The binder covers a mixed patch of helices and loops on chloramphenicol phosphotransferase from Roseimicrobium. The patch includes a helix rich in arginine and lysine, a polar loop, and an arginine-bearing loop that leads into a leucine and a tyrosine. Every structure and binding effect described here is computed, and none has been measured.

Target sequence: MPAILLNGTSSAGKTSIAKAIQKLSPEPFIRIALDDFTEMFRWDAIENAEMRRACHKHSIASLHQSMRLLLSGPFPGVIDHVFEQDSWYVDCLAALADHPVLVVGVRCPLEVVQHREVSRGDRRIGLAAYQLPIVHENRSYDLEVDTSTRSPEECAAEILAAYQVKAAAAAVAAADPLNMLQR

Starting minibinder, 69 residues: MSSKREKQNHKPLNAEERAKEEAGFAAISASWTPEEKAEGRELLEDAINGELSLEDLSDDWMEIWRRPQ

Predicted starting complex, target first:
């Protein structure tokens, strides 16, 4: 099944957009989030630094493997990701190679994400500032949205419109092999 | 606990790469304790000298960031 891949910093609004996609779409979307995988570990019970590092790497690998399994079924997926490392981006796209994917950059100005980070009050500050120069560098997007100028619902509607075009084109190509000879 | 790892063998960072990682350290460590900053600095020096990959550096900094306060 096809997928929507959201990439952006922590606090950029990806979760709200993914939930809005689920609400607005006539098809049920599976929401597949990096945080759901990292939160499977109880971090406060892991005292060894090297073990916590191994757990984090396993969470990323598990996310990428699980996407393949979940998209093999009858439902599309919306993936909520944060590409802090180039290898995560490469591995994610490789895991999705057999699926039509709309790759979406979810942008938010640094001052806005920092304000959101402070307003949460439940985490150390500085994560978004660390992530911002990394997560978008050398990425190829089908679409970019800015959450400082558009609501989650507006972003989701724009993303779904682009998704429908891409998913329909992929379905036509798969159903008629003779079209591939006329490129 | 045996927390020491084998030194890795990567290309040392050039000046531009080092400046980028220094900026990243300043950002992620903004609210860290002096002890955490010292640990994060030591990891950065290992990466500068090619003894730690940039991916492992990022993971190690994220481990510090996740520690209970």
């Amino acid at each position: 099944m096809p997928a929507i891949l959201l990439n952006g910093t922590s606090s950029a609004g990806k979760t709200s957009i993914a939930k809005a996609i689920q609400k607005l779409s006539p098809e049920p979307f599976i929401r597949i989030a990096l945080d759901d995988f990292t939160e499977m570990f109880r971090w406060d019970a892991i005292e060894n630094a090297e073990m916590r590092r191994a757990c984090h790497k396993h969470s990323i690998a598990s996310l990428h493997q699980s996407m393949r399994l979940l998209l093999s079924g009858p439902f599309p997926g919306v993936i909520d990701h944060v590409f802090e490392q180039d290898s995560w981006y490469v591995d994610c796209l490789a895991a999705l190679a057999d699926h039509p994917v709309l790759v979406v950059g979810v942008r938010c100005p640094l001052e806005v994400v920092q304000h959101r980070e402070v307003s949460r009050g439940d985490r150390r500050i500085g994560l978004a500032a660390y992530q911002l120069p990394i997560v978008h560098e050398n990425r190829s997007y089908d679409l970019e949205v800015d959450t400082s100028t558009r609501s989650p619902e507006e972003c989701a509607a724009e993303i779904l419109a682009a998704y429908q075009v891409k998913a329909a084109a992929a379905a036509v190509a798969a159903a008629d092999p003779l079209n591939m000879l006329q490129r | 606990m045996s927390s020491k790892r084998e030194k890795q063998n990567h290309k040392p960072l050039n000046a531009e790469e080092r400046a980028k990682e220094e900026a990243g350290f300043a950002a992620i460590s903004a609210s860290w304790t002096p002890e955490e900053k010292a640990e994060g600095r030591e990891l950065l020096e290992d990466a500068i000298n090619g003894e730690l990959s940039l991916e492992d550096l990022s993971d190690d900094w994220m481990e510090i960031w996740r520690r209970p306060q």

The binder's first helix lays Ala27 and Ile28 against target Tyr130. Binder Trp32, in the following loop, and Glu36, in the second helix, meet target Arg124. The largely acidic third helix spans target Gln85, Tyr130 and the basic Arg52, Arg53 and Lys57. Each design mutates the best binder so far, the incumbent.

The first design is Ala27Leu/Ser58His. Ala27 rests on target Ala129 and Tyr130, and Ser58, in the third helix, hydrogen-bonds to that tyrosine. The modelled interface is essentially unchanged, so the starting binder stays. Leucine keeps alanine's partners, while histidine only grazes target Gln85 and Tyr130. Extra packing may offset the lost hydrogen bond, or neither change may matter much.

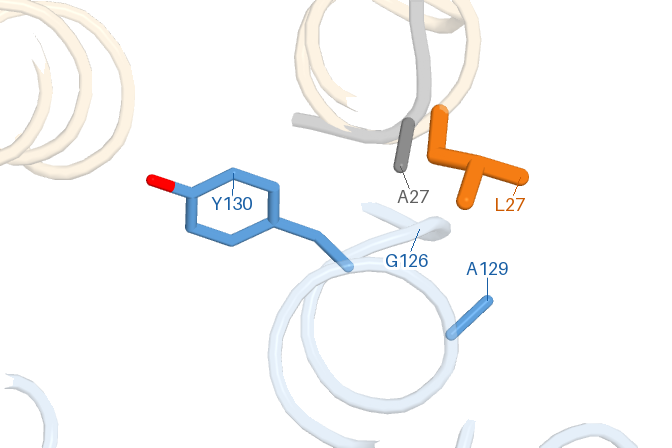
Ala27Leu beside target Gly126, Ala129 and Tyr130, with the old side chain gray, the new one orange and target residues blue. In every panel, a dashed line is a polar contact in that particular model; the description keeps to bonds found in a majority of the models.

Trp32Phe changes the loop residue lying against target Arg124. The modelled interaction gets far weaker, and the mutation is dropped. With no reliable placement for the binder, I can only suggest that, in this sequence, the larger ring helps hold the loop against the arginine.

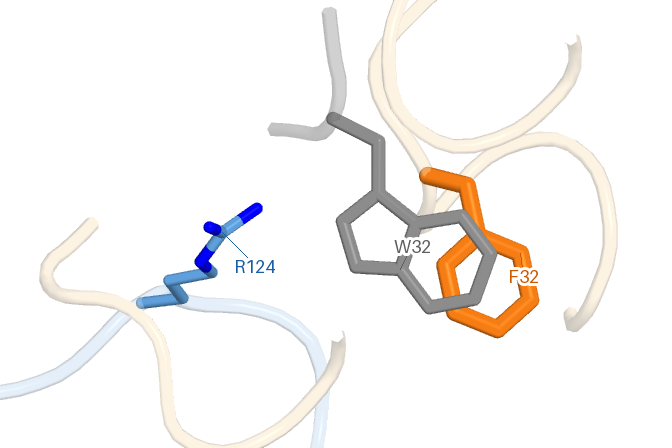
Trp32Phe near target Arg124, with the variant laid onto the earlier design's pose.

Glu6Asn/Asp60His alters a loop residue with no lasting target contact and a third-helix aspartate salt-bridged to target Arg53. The modelled interface improves, and this becomes the incumbent. Asn6 stays free, His60 lies against Arg53 without the salt bridge, and binder Glu63 now leans on that arginine too. Better packing around Arg53 is a possible cause, though the contacts hardly settle it.

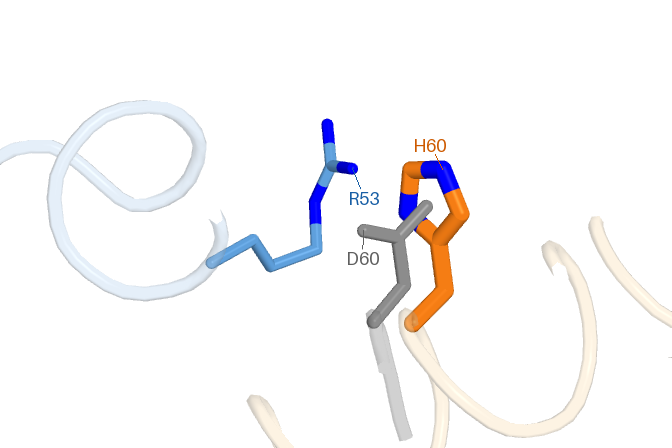
Asp60His beside target Arg53.

In Trp32Phe/Trp65Tyr, both tryptophans touch target Arg124. Trp65, in the third helix, also bonds to it through the backbone and contacts target Arg123 and Leu127. The modelled interaction gets stronger, and both mutations are kept. Phe32 just brushes Arg124, while Tyr65 retains Arg124 and Leu127 and adds a hydrogen bond to the arginine's backbone. Binder Ser31 gains hydrogen bonds to target Arg124 and Ile125, although binder Arg67 loses its backbone bond to Arg124. Phe32 thus seems to depend on context, perhaps on Tyr65 reorganizing this site, though positions 6 and 60 have also changed since it was tried alone.

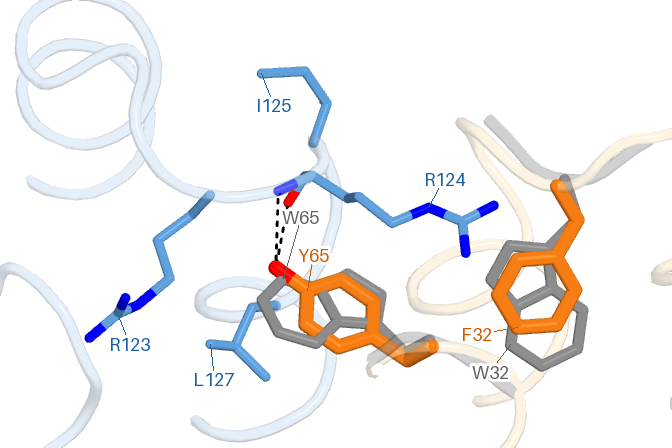
Trp32Phe/Trp65Tyr around target Arg123, Arg124, Ile125 and Leu127.

Next comes Glu63Phe/Arg66Phe, in the third helix. Glu63 forms a salt bridge with target Arg52 and touches Ala49 and Arg53, while Arg66 lies on target His56. The modelled interface deteriorates sharply, leaving the incumbent in place. Phe63 still meets Ala49 and Arg52, and Phe66 reaches target Trp43, but the salt bridge is gone, as is one between binder Asp59 and Arg53. Aromatic packing is probably a poor substitute for charge pairing on this basic helix.

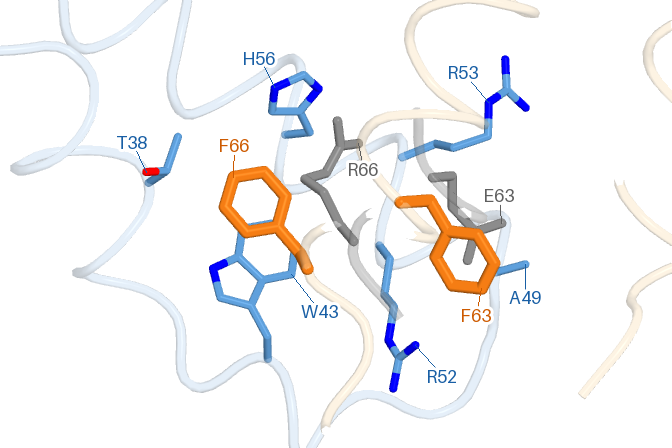
Glu63Phe/Arg66Phe with target Trp43, Ala49, Arg52, Arg53 and His56.

Ile28Ser/Glu36Thr replaces the isoleucine seated on target Leu127 and Tyr130 and the glutamate paired with target Arg124. The modelled interaction becomes much weaker, and the design is set aside. Its bound position is too uncertain to read contacts from. Lost hydrophobic bulk, lost charge or both could be responsible.

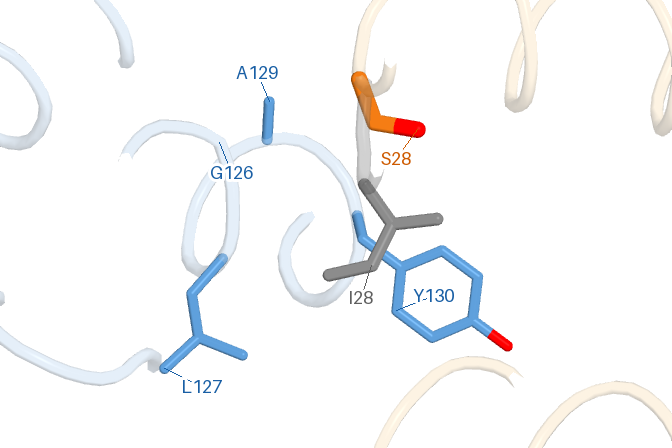
Ile28Ser near target Gly126, Leu127, Ala129 and Tyr130.

Asn6Glu restores the original residue at a loop position with no stable target partner. The modelled interface holds steady, and the incumbent keeps Asn6. Glutamate finds no partner either, which points to His60 as the source of the earlier Glu6Asn/Asp60His gain.

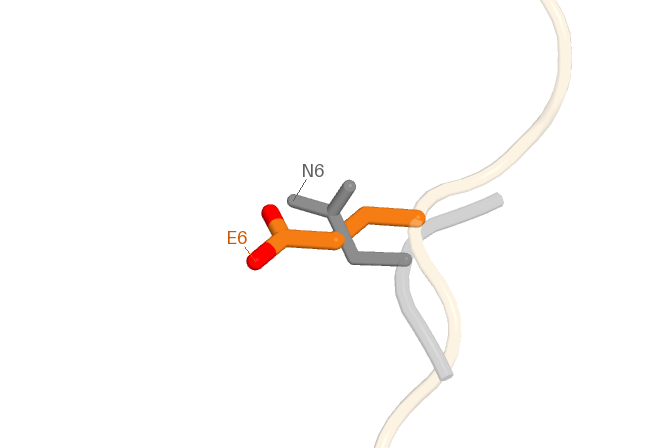
Asn6Glu, with no target residue close enough to draw.

Arg67Asn/Pro68Gln lies in the binder's tail, where Arg67 skims target Ala49, Arg52 and Arg124, and Pro68 rests on target Asp44. The modelled interaction weakens, so neither is kept. Asn67 settles against Arg52, but Gln68 has no steady contact and binder Gln69 leaves Arg124. The rigid proline may help position the tail.

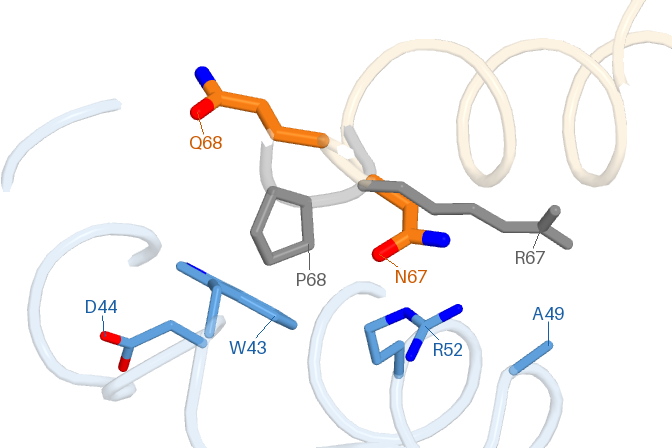
Arg67Asn/Pro68Gln with target Trp43, Asp44, Ala49 and Arg52.

Ser58Asn changes only the serine that hydrogen-bonds to target Tyr130. The modelled interface improves, giving a new incumbent. Asn58 bonds to target Glu84 and Gln85 as well as Tyr130. Binder Glu55 and Asp59 gain hydrogen bonds to target Ser87 and Gln85 respectively, although Asp59 lets go of target Arg53. The amide, both donor and acceptor, probably links polar groups that serine is too short to span.

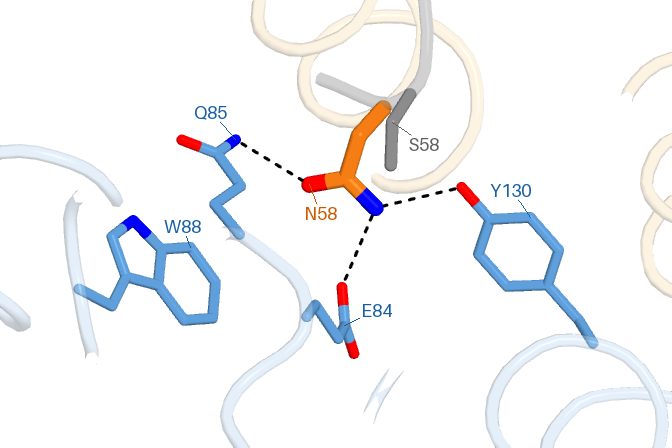
Ser58Asn among target Glu84, Gln85, Trp88 and Tyr130.

Ile28Val/Arg67Asp changes the isoleucine on target Leu127 and Tyr130 and reverses a positive charge near target Arg52. The modelled interaction gets far weaker, and the incumbent stands. The binder has no trustworthy placement. An acid near Arg52 looks reasonable, so I suspect valine underfills the hydrophobic contact, but the two effects cannot be separated.

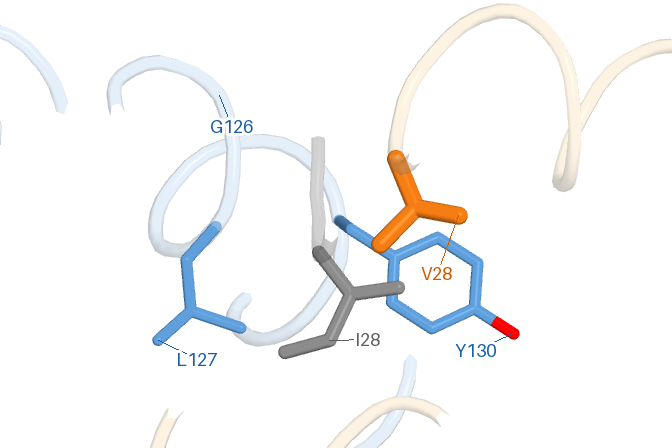
Ile28Val near target Gly126, Leu127 and Tyr130.

In Lys20Tyr/Glu55Arg, the first-helix lysine pairs with target Glu137, and the third-helix glutamate hydrogen-bonds to target Gln85 and Ser87. The modelled interface deteriorates, and the pair is discarded. Tyr20 lies against target Pro133 and bonds to its backbone, while Arg55 scarcely reaches Gln85 and Ser87. The tyrosine's contacts apparently do not repay the lost salt bridge and hydrogen bonds.

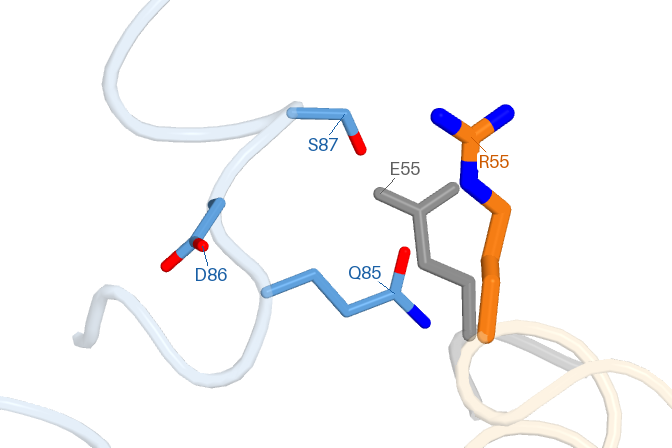
Glu55Arg beside target Gln85, Asp86 and Ser87.

Ile28Leu/His60Asp exchanges the isoleucine on target Leu127 and Tyr130 for its isomer and returns the histidine on target Arg53 to aspartate. The modelled interaction is about as strong as before, so the incumbent remains. Leu28 keeps the same partners and Asp60 recovers its salt bridge. Position 28 seems to accept a different shape of equal bulk. Histidine's earlier advantage may depend on context, or leucine may mask its loss.

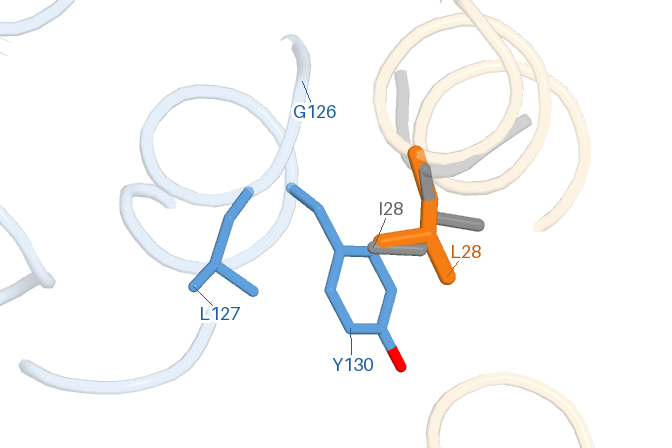
Ile28Leu near target Gly126, Leu127 and Tyr130.

Ala27Asn/Glu36Leu replaces the alanine against target Ala129 and Tyr130 and the glutamate bridging to target Arg124. The modelled interface deteriorates badly, and neither mutation goes forward. Asn27 touches only Ala129, Leu36 has no lasting partner, and binder Ser31 loses its hydrogen bonds to target Arg124 and Ile125. Glu36 may hold the arginine in place for that network, though a polar residue at 27 could also cost something.

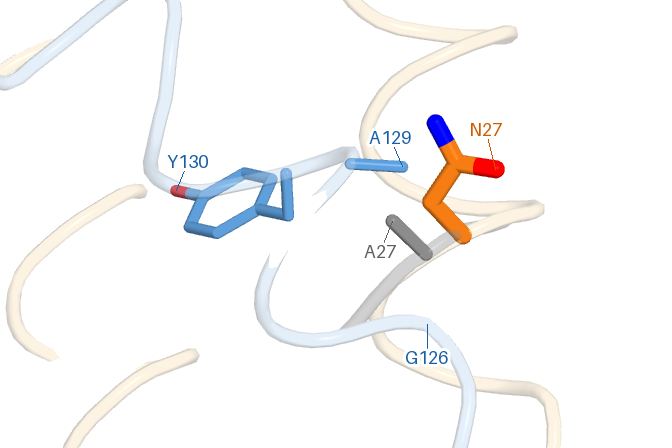
Ala27Asn beside target Gly126, Ala129 and Tyr130.

Asn58Thr swaps the amide bonded to target Glu84, Gln85 and Tyr130 for a branched alcohol. The modelled interaction gets weaker, and Asn58 stays. Threonine sits against Gln85 and Tyr130 but hydrogen-bonds only to the tyrosine, as serine did, and the bonds gained by binder Glu55 and Asp59 disappear. This supports the idea that the amide's reach and geometry matter.

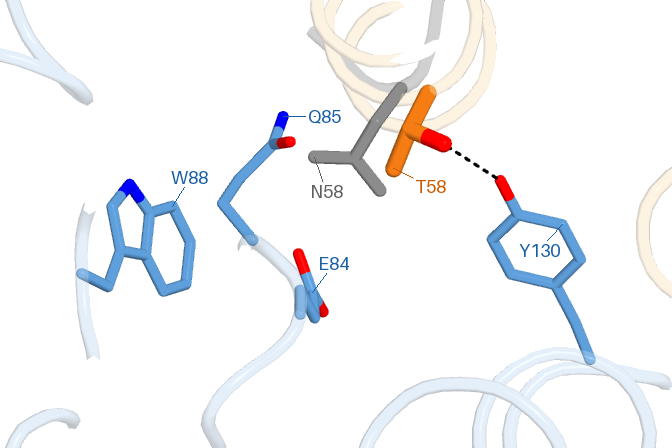
Asn58Thr among target Glu84, Gln85, Trp88 and Tyr130.

Lys20Asn/Glu63Gln puts neutral amides in place of the partners of target Glu137 and Arg52. The result is a much weaker modelled interaction, and the incumbent is retained. Asn20 makes no stable contact, Gln63 lies along target Arg52 and Arg53 without a salt bridge, and binder Asn58 loses its bond to target Glu84. Since glutamine nearly matches glutamate in shape, charge probably matters at one or both sites.

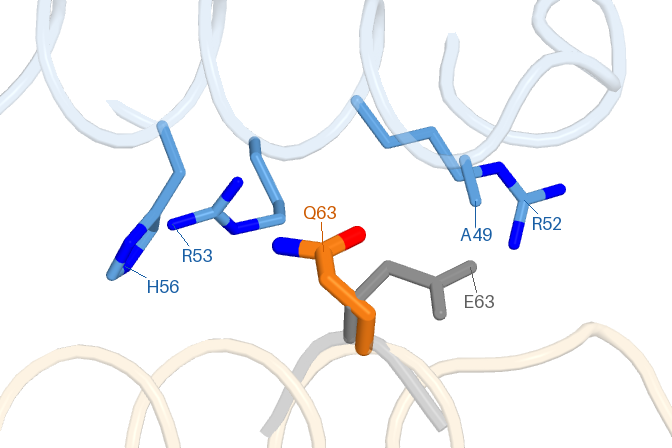
Glu63Gln with target Ala49, Arg52, Arg53 and His56.

Ser31Ala/Glu55Ser changes the loop serine bonded to target Arg124 and Ile125 and the glutamate bonded to target Gln85 and Ser87. The modelled interface barely changes, and the incumbent stays. Both new residues lose the side-chain hydrogen bonds but keep those from their backbones, while Ala31 and binder Ala30 settle against Arg124 and Ile125 respectively. Backbone bonding and a little packing may be enough here.

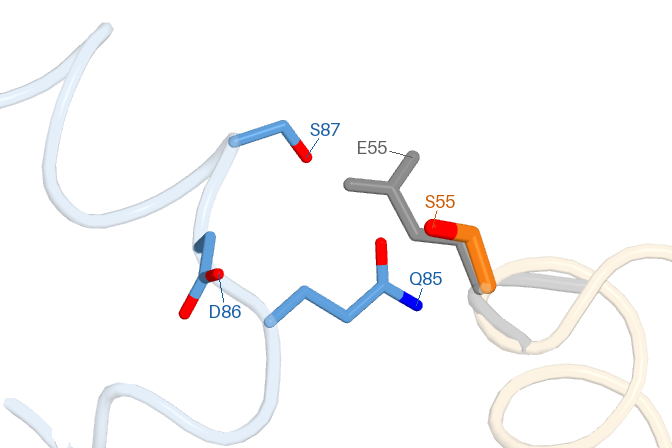
Glu55Ser beside target Gln85, Asp86 and Ser87.

The best design overall carries Glu6Asn/Trp32Phe/Ser58Asn/Asp60His/Trp65Tyr. Its modelled interface is far better than the starting one and is predicted with confidence.

Final sequence: MSSKRNKQNHKPLNAEERAKEEAGFAAISASFTPEEKAEGRELLEDAINGELSLEDLNDHWMEIYRRPQ

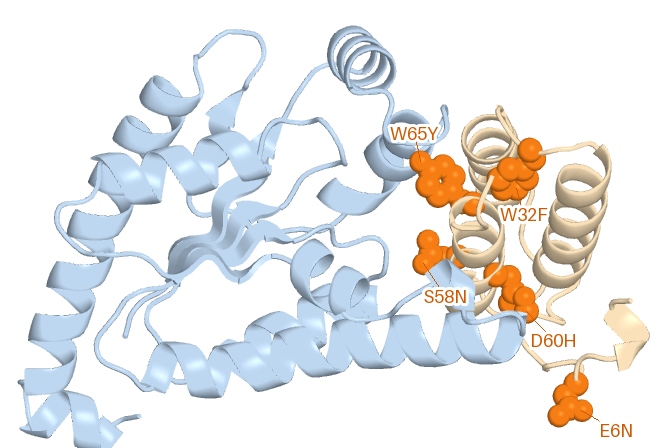
The whole final complex, with the target pale blue, the binder pale orange and side chains that differ from the start as orange spheres.

Against this target, the predictions favor a hydrophobic center on target Leu127 and Tyr130, supplied by isoleucine or leucine at binder position 28 together with Ala27, Trp61 and Met62. Beside it they favor asparagine at 58, linking target Glu84, Gln85 and Tyr130. Around target Arg124 they prefer an acid at 36 and Tyr65 together with Phe32. Binder Lys20 and Glu63 provide opposite charges for target Glu137 and Arg52, histidine at 60 suits target Arg53 without being essential, and Pro68 appears to steady the tail. The side chains at 6, 31 and 55 look more forgiving, although arginine at 55 is suspect.

The changes to avoid, mostly inferred from paired mutations, are shrinking residue 28, removing the charges at 20, 36 and 63, and introducing Phe32 on its own.